# Side-chain replacements in a nanobody against an ABM domain protein

The site on this target, an ABM domain-containing protein from the Terrabacteria group, posed a problem of mixed chemistry. Its helices and loops set leucines and valines close beside polar and charged groups, so a binder had to cover greasy surface without stranding hydrogen-bonding partners. Nothing was measured in the lab: every structure and every effect described here was computed.

Target sequence: MAIAIIADVPGQTKEGYEQTIRLLGDALKEAHGFIMHFSYPVEGGWHVVEVWESSRDAAEWFARHVHPNLPPDIKPERHVQELHTLIRR

Starting nanobody: QVQLVESGGGSVQAGGSLRLSCAASGRTISAYLMAWFRQAPGKERENVAVITRNGINTYYAESVKGRFTISRDNAKNTVYLQMNSLKPEDTAVYYCAAGGGLFGGGSGLSGYPYWGQGTQVTVSS

Computed backbone of the complex, before any changes:
């Protein structure tokens, strides 16, 4: 079942987000089950949305590439939402 | 808190190779996102390569992709830059830097609070 990851990243800046994408972006595009990623600034941080073929695929990506590299004071708040409908081009 | 010392610089003919090392002390590099920067005379310091704390993800400036490889050995507290197919435009002082990790600070100089003193690389035609 396709899912969305909805994450708030308190304290994240444009520059920190852009470095993250430079480091992870190529690997993300090749990740098993990855569909799309988009983001935007919010008050006090950054909001990230990803769409994946399964929650397992998203969790494996996060555990391998994101979680081990987080600074100790950054704790993204992640929610998994099952998708009823996904229309892709 | 962490002290960084680069070594391995020198002079080499175009097409040659050099391997830079960055030995760290005071703290283990396992806590840090590690990077190499370079500064040519009259130019601003630029990011060359970055490696994540666990070593899985890397970034390279477009000008060095396919020629340079960053690596880390957390057990030896050392970061490396293997530089192959060197060109005269790679001539610069090369700096090792340590940063806070993903999501912290910027990608430029402000994201890296700790720096070595640099090692000179000169590539002649």
């Amino acid at each position: 079942m396709a899912i969305a990851i909805i994450a708030d990243v308190p304290g994240q800046t444009k520059e920190g987000y852009e470095q993250t994408i430079r480091l992870l972006g190529d690997a993300l595009k090749e990740a098993h089950g990855f569909i799309m990623h988009f983001s935007y600034p919010v008050e006090g941080g950054w909001h990230v949305v990803e769409v994946w073929e399964s929650s397992r695929d998203a969790a494996e990506w996060f555990a391998r590439h994101v979680h081990p590299n987080l600074p100790p004071d950054i704790k993204p708040e992640r929610h998994v939402q099952e998708l009823h409908t996904l229309i892709r081009r | 808190q962490v002290q960084l010392v680069e070594s391995g610089g020198g002079s080499v003919q175009a097409g040659g190779s050099l391997r830079l090392s960055c030995a760290a002390s005071g703290r283990t590099i396992s806590a840090y996102l590690m990077a190499w920067f370079r500064q040519a005379p009259g130019k601003e310091r630029e990011n060359v390569a970055v490696i994540t704390r666990n070593g899985i993800n890397t970034y390279y400036a477009e000008s060095v992709k396919g020629r340079f490889t960053i690596s880390r050995d957390n057990a030896k507290n050392t970061v490396y830059l293997q530089m192959n197919s060197l060109k005269p435009e790679d001539t610069a002082v090369y700096y090792c830097a340590a940063g806070g990790g993903l999501f912290g600070g910027g990608s430029g100089l402000s994201g890296y609070p700790y720096w070595g003193q640099g090692t000179q690389v000169t590539v002649s035609s």

Residues are numbered sequentially along each chain, not by an antibody scheme. At the start, the nanobody's CDR2 loop lay against target Leu23, Leu24, Arg64, His65 and Asn69, while CDR3 reached target Gln19, Thr20, Val66 and Leu70. All replacements were in the binder, and each variant was built from and compared with the reference, the best design up to that point.

1. Changing asparagine 54 to serine, isoleucine 56 to lysine and serine 107 to histidine made predicted binding weaker. The variant could not be placed reliably on the target. In the reference, binder Asn54 hydrogen-bonded to target Arg64 and Asn69, Ile56 rested against Arg64, and Ser107 met target Gln19. A lysine beside that arginine may have brought like charges together.

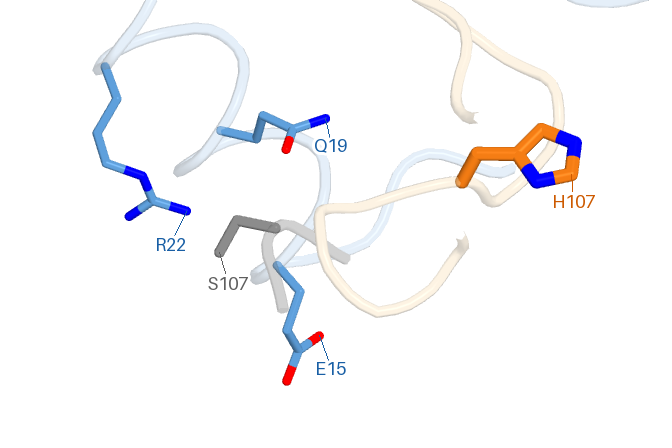
Serine 107 to histidine, laid onto the reference pose near target Glu15, Gln19 and Arg22, with the old side chain gray, the new one orange and target residues blue. In every panel, a dashed line is a polar contact in that particular model; the text follows the consensus of the predictions, so the two can differ.

2. With asparagine 57 to glutamine, glycine 100 to aspartate and tyrosine 112 to asparagine, predicted affinity was lower. No dependable complex emerged. Binder Asn57 had hydrogen-bonded to target His65, and Tyr112 to target Gln19, while Gly100 only grazed target Pro71. Such bonds need the right reach, which lengthening one side chain and shortening the other could have spoiled.

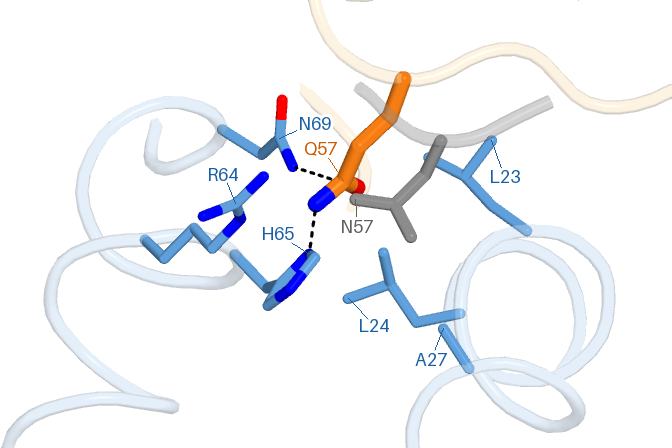
Asparagine 57 to glutamine, with target Leu23, Leu24, Ala27, Arg64, His65 and Asn69.

3. Computed binding went down for isoleucine 56 to valine, asparagine 57 to serine and serine 107 to asparagine. The binding geometry was again uncertain. The two CDR2 replacements shortened side chains that had reached target Arg64, Leu24 and His65, perhaps leaving gaps. The reference remained the starting design.

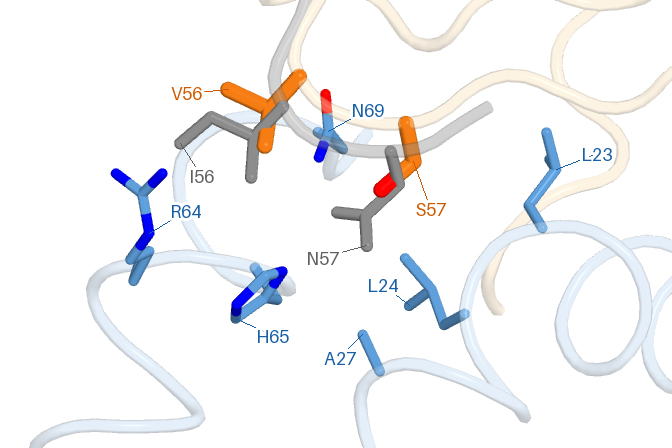
Asparagine 57 to serine and isoleucine 56 to valine, with target Leu23, Leu24, Arg64 and His65.

4. Asparagine 57 to aspartate, paired with phenylalanine 103 to tyrosine, made the modelled interaction stronger. Binder Asp57, nearly the same shape as asparagine, kept its contact with target Leu24 and its hydrogen bond to His65, for which a carboxylate is a good partner. Binder Tyr103 retained target Val9, Val66 and Leu70, left Thr20, and added Gln12, Ile74 and Pro76. Either replacement could have supplied the gain, and both entered the reference.

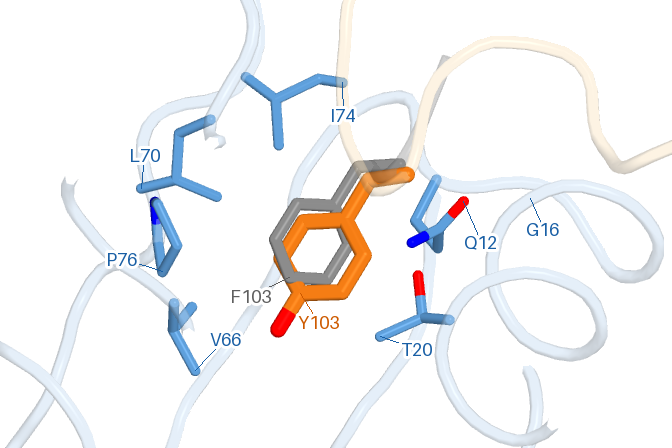
Phenylalanine 103 to tyrosine, with target Gln12, Thr20, Val66, Leu70, Ile74 and Pro76.

5. Isoleucine 56 to leucine with leucine 102 to glycine was expected to reduce affinity. Binder Leu56 added target His65 to its Arg64 contact. Binder Leu102, however, had covered target Thr20, Val66 and Asn69 and shared a backbone hydrogen bond with Asn69, whereas glycine only skimmed the surface. Neighboring Tyr103 did not fill the vacancy and lost target Val9 and Ile74, which plausibly explained the decline.

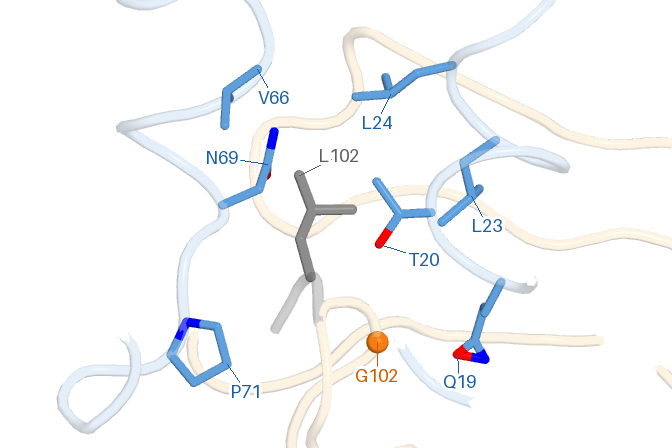
Leucine 102 to glycine, with target Thr20, Leu23, Leu24, Val66 and Asn69.

6. Predicted binding was weaker after leucine 33 to phenylalanine, isoleucine 56 to leucine and tyrosine 103 to phenylalanine. Binder Phe33 pressed against target Leu23 and Asn69, and Leu56 again reached His65. Binder Phe103 gave up target Pro76 but made a backbone hydrogen bond to Thr20, while binder Tyr112 lost its bond to target Gln19. These mixed changes offered no clear explanation.

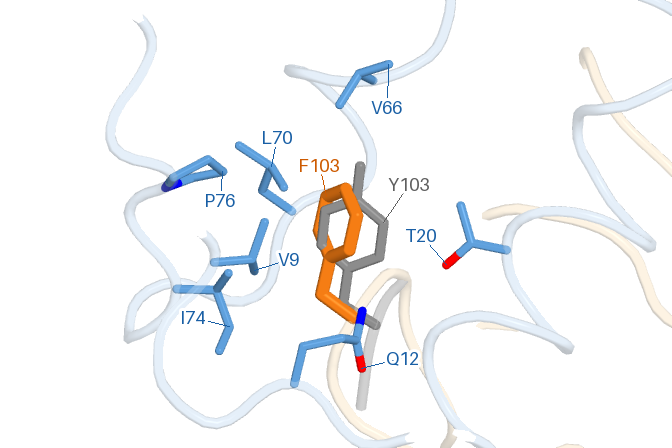
Tyrosine 103 to phenylalanine, with target Val9, Thr20, Val66, Leu70, Ile74 and Pro76.

7. Aspartate 57 to histidine and glycine 105 to asparagine sent computed binding sharply down. Binder His57 still hydrogen-bonded to target His65 and also touched Leu23, but binder Asn54 and Ile56 both lost hold of target Arg64. The bulkier ring may have shifted CDR2. Binder Asn105 hardly met the target, though removing a glycine could have strained CDR3.

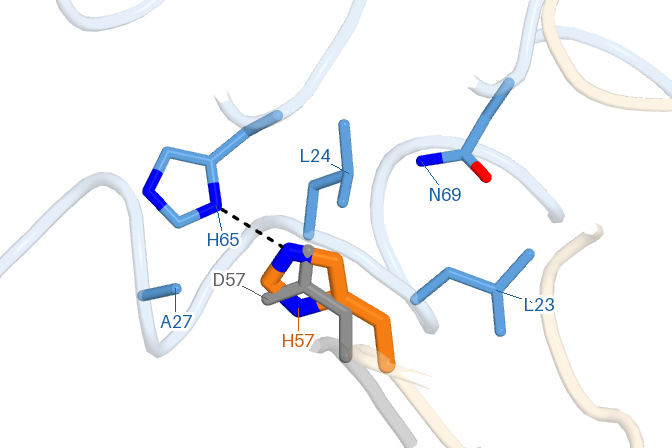
Aspartate 57 to histidine, with target Leu23, Leu24, Ala27, His65 and Asn69.

8. The modelled interaction got weaker with isoleucine 56 to phenylalanine and serine 107 to asparagine. Binder Phe56 merely preserved the contact with target Arg64. In the reference, binder Ser107 hydrogen-bonded to target Gln19 through its backbone and also to Arg22, but asparagine kept no lasting contact. A small hydroxyl seemed to suit this polar edge better than an amide.

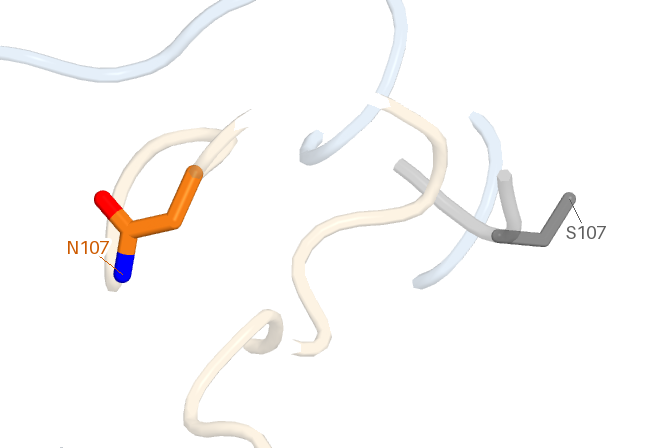
Serine 107 to asparagine, with the old binder laid onto the new pose and no target residue close enough to draw.

9. Isoleucine 56 to leucine, glycine 100 to asparagine and tyrosine 103 to glutamate gave lower predicted affinity. Binder Leu56 touched target Arg64 and His65, and position 100 stayed marginal. Binder Glu103 met only target Pro71, abandoning the whole patch that tyrosine had covered, including Val9, Val66, Leu70 and Ile74. Burying a carboxylate among such nonpolar groups is costly, making this the likeliest cause.

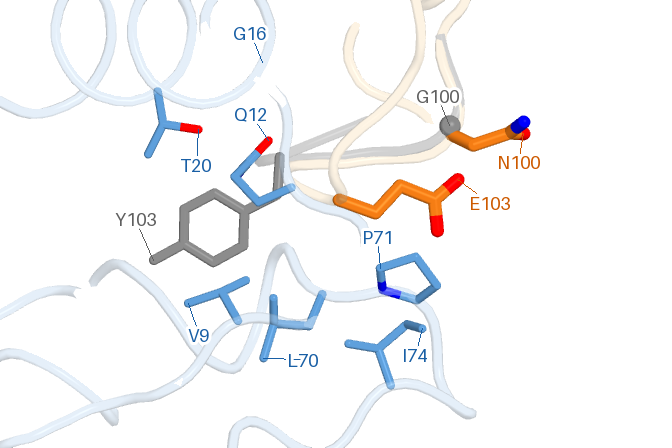
Tyrosine 103 to glutamate and glycine 100 to asparagine, with target Val9, Leu70, Pro71 and Ile74.

10. For leucine 102 to phenylalanine and serine 107 to isoleucine, computed binding went down. Binder Phe102 reached target Leu24 and still touched Asn69, but lost Thr20, Val66 and the backbone hydrogen bond to Asn69. Binder Ile107, which had no hydroxyl, let go of target Gln19 and Arg22. Extra hydrophobic bulk apparently did not repay the lost bonds.

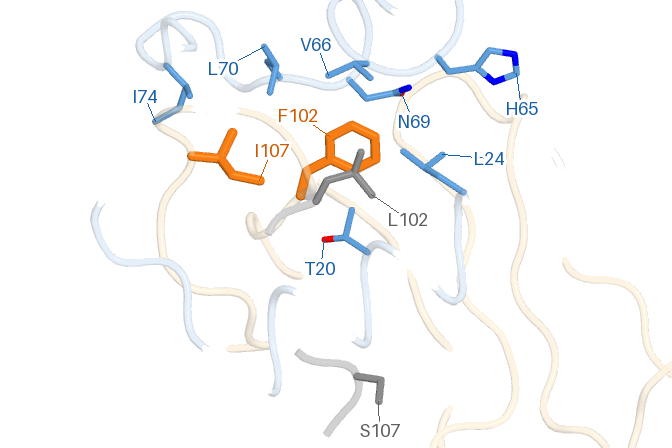
Leucine 102 to phenylalanine and serine 107 to isoleucine, with target Thr20, Leu24, Val66 and Asn69.

11. Together, aspartate 57 to isoleucine, leucine 102 to arginine and tyrosine 103 to phenylalanine were expected to reduce affinity greatly. The resulting model was too uncertain for contacts to be read. Isoleucine could not reproduce the side-chain hydrogen bond to target His65, and arginine put a charge where leucine had lain against target Val66. Either could have contributed.

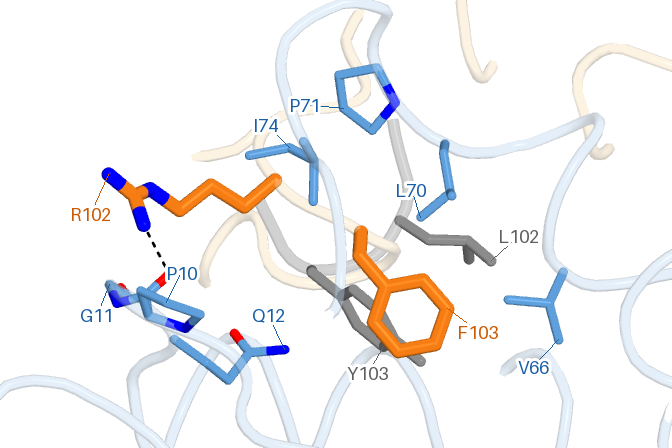
Tyrosine 103 to phenylalanine and leucine 102 to arginine, with target Gln12, Val66, Leu70, Pro71 and Ile74.

12. Tyrosine 103 to isoleucine and serine 107 to threonine left predicted affinity about the same. Binder Ile103 held target Val9, Gln12, Leu70 and Ile74, adding Gly11 but losing Val66 and Pro76, and the adjacent backbone gained hydrogen bonds to target Gln12 and Thr20. Binder Thr107 lost target Gln19 but still bonded to Arg22. Keeping one position nonpolar and a hydroxyl at the other seemed to be enough to break even. Neither replacement was carried forward.

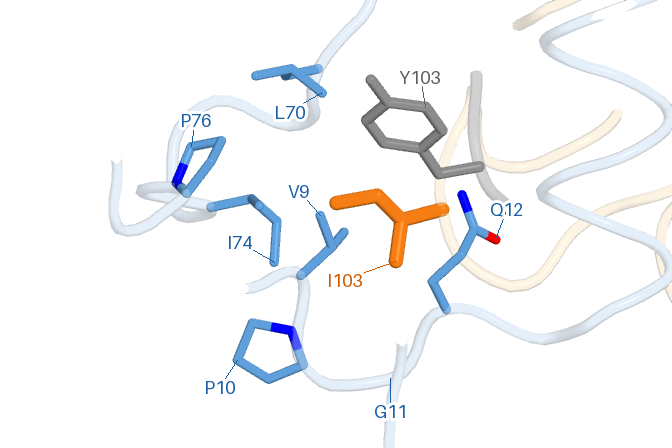
Tyrosine 103 to isoleucine, with target Val9, Gly11, Gln12, Leu70, Ile74 and Pro76.

13. Computed binding was essentially unchanged by arginine 53 to glutamine, tyrosine 59 to tryptophan and glycine 101 to proline. Binder Gln53 still hydrogen-bonded to target Asn69, Trp59 covered target Arg22 and Leu23 as tyrosine had, and Pro101 settled against target Pro71. Binder Leu102 lost target Val66 and its backbone bond to Asn69, so gains and losses may have cancelled. The reference stayed as it was.

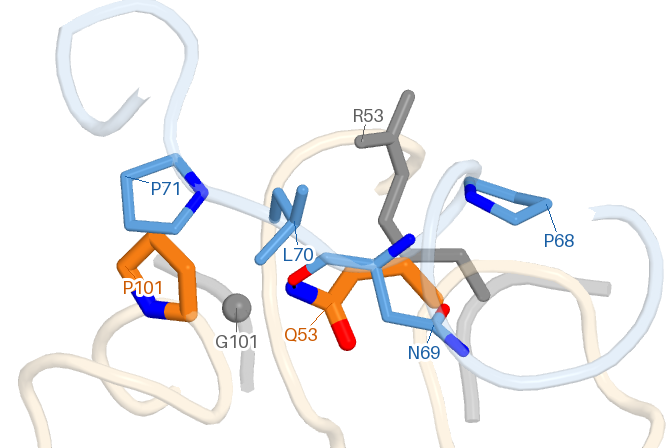
Arginine 53 to glutamine and glycine 101 to proline, with target Pro68, Asn69, Leu70 and Pro71.

14. With asparagine 54 to glutamate, leucine 102 to glycine and tyrosine 103 to phenylalanine, predicted binding was stronger. Binder Glu54 traded a hydrogen bond to the target Arg64 backbone for contact with Pro68. In CDR3, Phe103 now lay against target Thr20, Leu23, Leu24, Val66, Asn69 and Leu70, taking over the surface that Leu102 had covered. The backbone of binder Gly102 bonded to target Gln12 and Gln19, and that of Gly105 to Thr13, although Ser107 lost its contacts.

Glycine 102 had accompanied a decline when tyrosine was its neighbor, as had phenylalanine 103 beside leucine. Here glycine seemingly made room for a ring with no hydroxyl to bury, though a contribution from Glu54 could not be separated. All three replacements entered the reference.

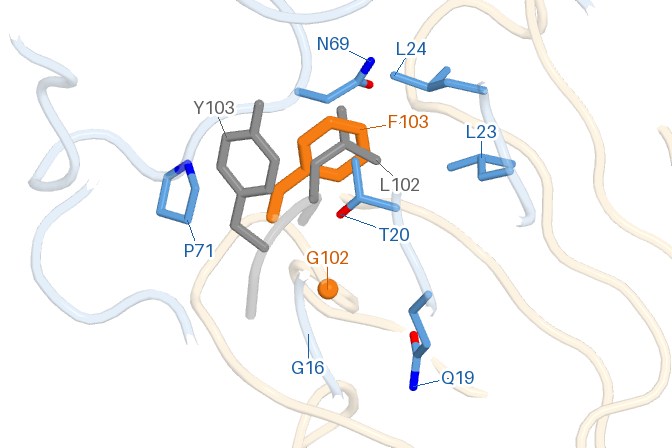
Tyrosine 103 to phenylalanine and leucine 102 to glycine, with target Gln19, Thr20, Leu23, Leu24 and Asn69.

15. Leucine 33 to glycine, tyrosine 59 to arginine and phenylalanine 103 to proline made the modelled interaction far weaker. No trustworthy arrangement of the two proteins was found. The variant removed the central ring of CDR3 and a leucine that had touched target Asn69. It also swapped the aromatic cover over target Arg22 and Leu23 for a positive charge that Arg22 might repel.

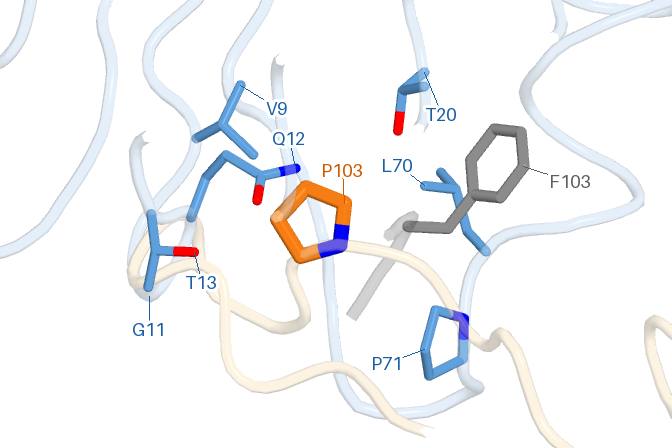
Phenylalanine 103 to proline, laid onto the reference pose near target Val9, Gln12, Thr20, Leu70 and Pro71.

16. Predicted affinity was much lower with leucine 33 to phenylalanine and leucine 109 to glutamate. Binder Phe33 added target Leu23 to its Asn69 contact, and binder Lys65 gained a salt bridge to target Asp26. However, binder Arg53 and Gly102 lost backbone bonds to target Asn69 and Gln12, respectively, and Glu54 left target Pro68. Position 109 had no persistent target contact in either form, so any effect there was probably indirect. The ring at 33 may have crowded the loops, consistent with variant 6.

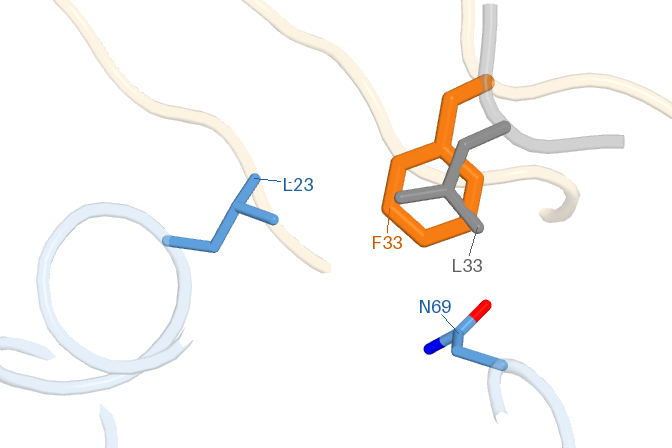
Leucine 33 to phenylalanine, with target Leu23 and Asn69.

17. Computed binding fell steeply on changing aspartate 57 to glutamate, glycine 104 to glutamate and glycine 105 to threonine. The model gave no credible placement. Glutamate 57 kept the charge but perhaps overshot target His65. Binder Gly104 had brushed target Gly11 and Pro71, and Gly105 had bonded to Thr13 through its backbone, a close approach that side chains might obstruct.

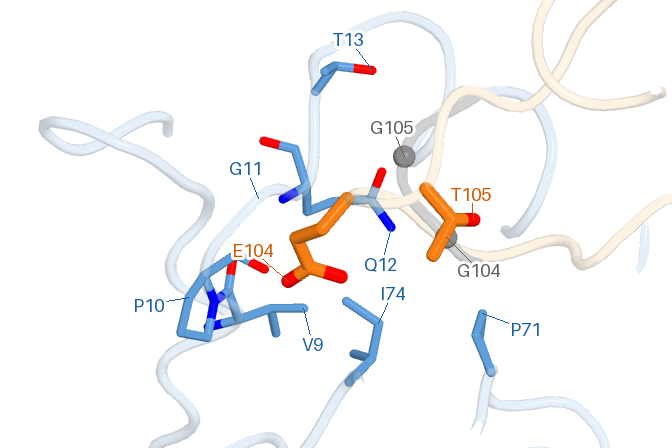
Glycine 104 to glutamate and glycine 105 to threonine, laid onto the reference pose near target Gly11, Gln12, Thr13 and Pro71.

18. Isoleucine 56 to leucine, glycine 100 to tryptophan and glycine 101 to arginine were expected to enhance affinity. Where glycine had only grazed target Gln19, binder Arg101 lay along target Pro71 and formed a salt bridge with Asp73, using both its hydrocarbon stem and its charged tip. Binder Leu56 added target His65, framework Asn47 gained a hydrogen bond to target Arg22, and Trp100 made no consistent target contact. Since Leu56 had also appeared in three losing variants, Arg101 was the most plausible source of the gain, though it was never tested alone. The reference took on all three.

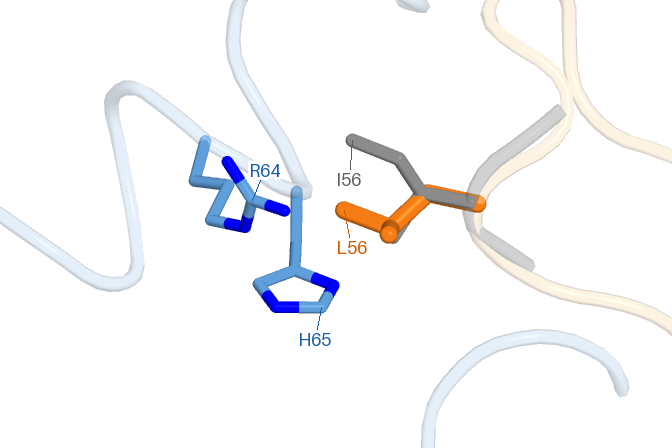
Isoleucine 56 to leucine, with target Arg64 and His65.

19. After arginine 53 to glycine, glutamate 54 to asparagine and serine 107 to isoleucine, predicted binding was far weaker. The complex could not be modelled with confidence. Binder Arg53 had lain against target Asn69 and hydrogen-bonded to the backbone of Pro68 and Leo70, Glu54 had bonded to Asn69, and Ser107 had touched target Arg22. Glutamine had been tolerated at 53, so losing the polar side chain altogether may have mattered more than losing its charge.

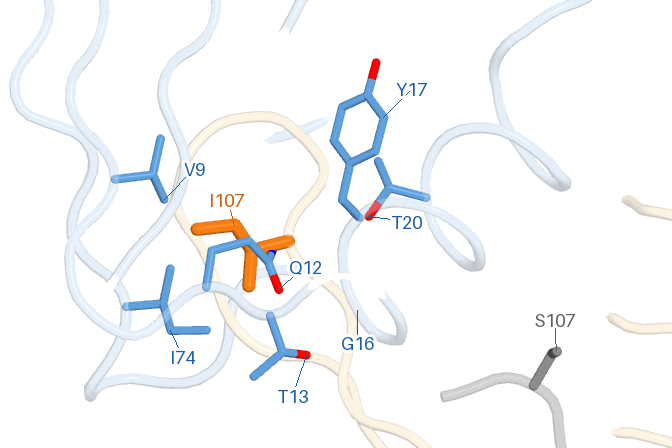
Serine 107 to isoleucine, laid onto the reference pose near target Gln12, Thr13, Gly16, Tyr17 and Thr20.

The best design overall was variant 18, with a confidently modelled interface and far stronger predicted binding than the start. It carried Glu54, Leu56, Asp57, Trp100, Arg101 and Gly102, with position 103 back at its original phenylalanine.

Final nanobody: QVQLVESGGGSVQAGGSLRLSCAASGRTISAYLMAWFRQAPGKERENVAVITREGLDTYYAESVKGRFTISRDNAKNTVYLQMNSLKPEDTAVYYCAAGWRGFGGGSGLSGYPYWGQGTQVTVSS

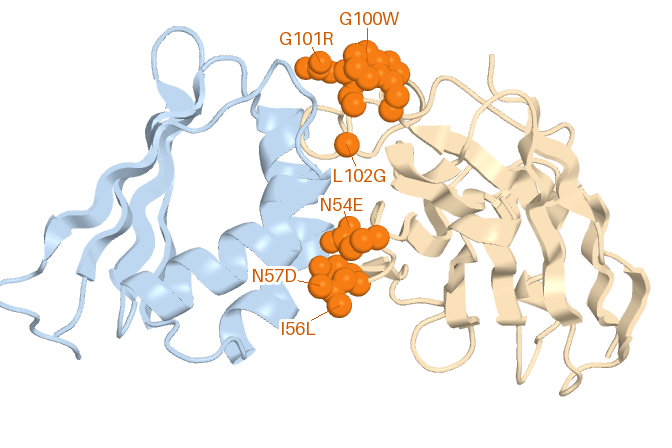
The whole final complex, with the target pale blue, the binder pale orange and side chains that differ from the start as orange spheres.

For this target, the predictions favored a nonpolar anchor ringed by well-placed polar groups. The anchor was binder Phe103, set against target Thr20, Leu23, Leu24, Val66 and Asn69, with glycine at 102 apparently giving it room. Around it they favored arginine at binder position 101 for target Pro71 and Asp73, a small hydroxyl side chain at 107 near target Arg22, and Tyr112 bonding to target Gln19.

In CDR2, the favored pattern was long polar side chains at binder positions 53 and 54 for target Asn69 and the backbone around it, an aliphatic residue at 56 against target Arg64, a short aspartate at 57 for target His65, and an aromatic ring at 59 over target Arg22 and Leu23.

The predictions argued against charge at binder position 102 or 103, proline at 103, phenylalanine at 33, a change of size at 57, and side chains on glycines 104 and 105. Because replacements always came in groups, each of these preferences remained an inference, and positions 102 and 103 were best judged as a pair.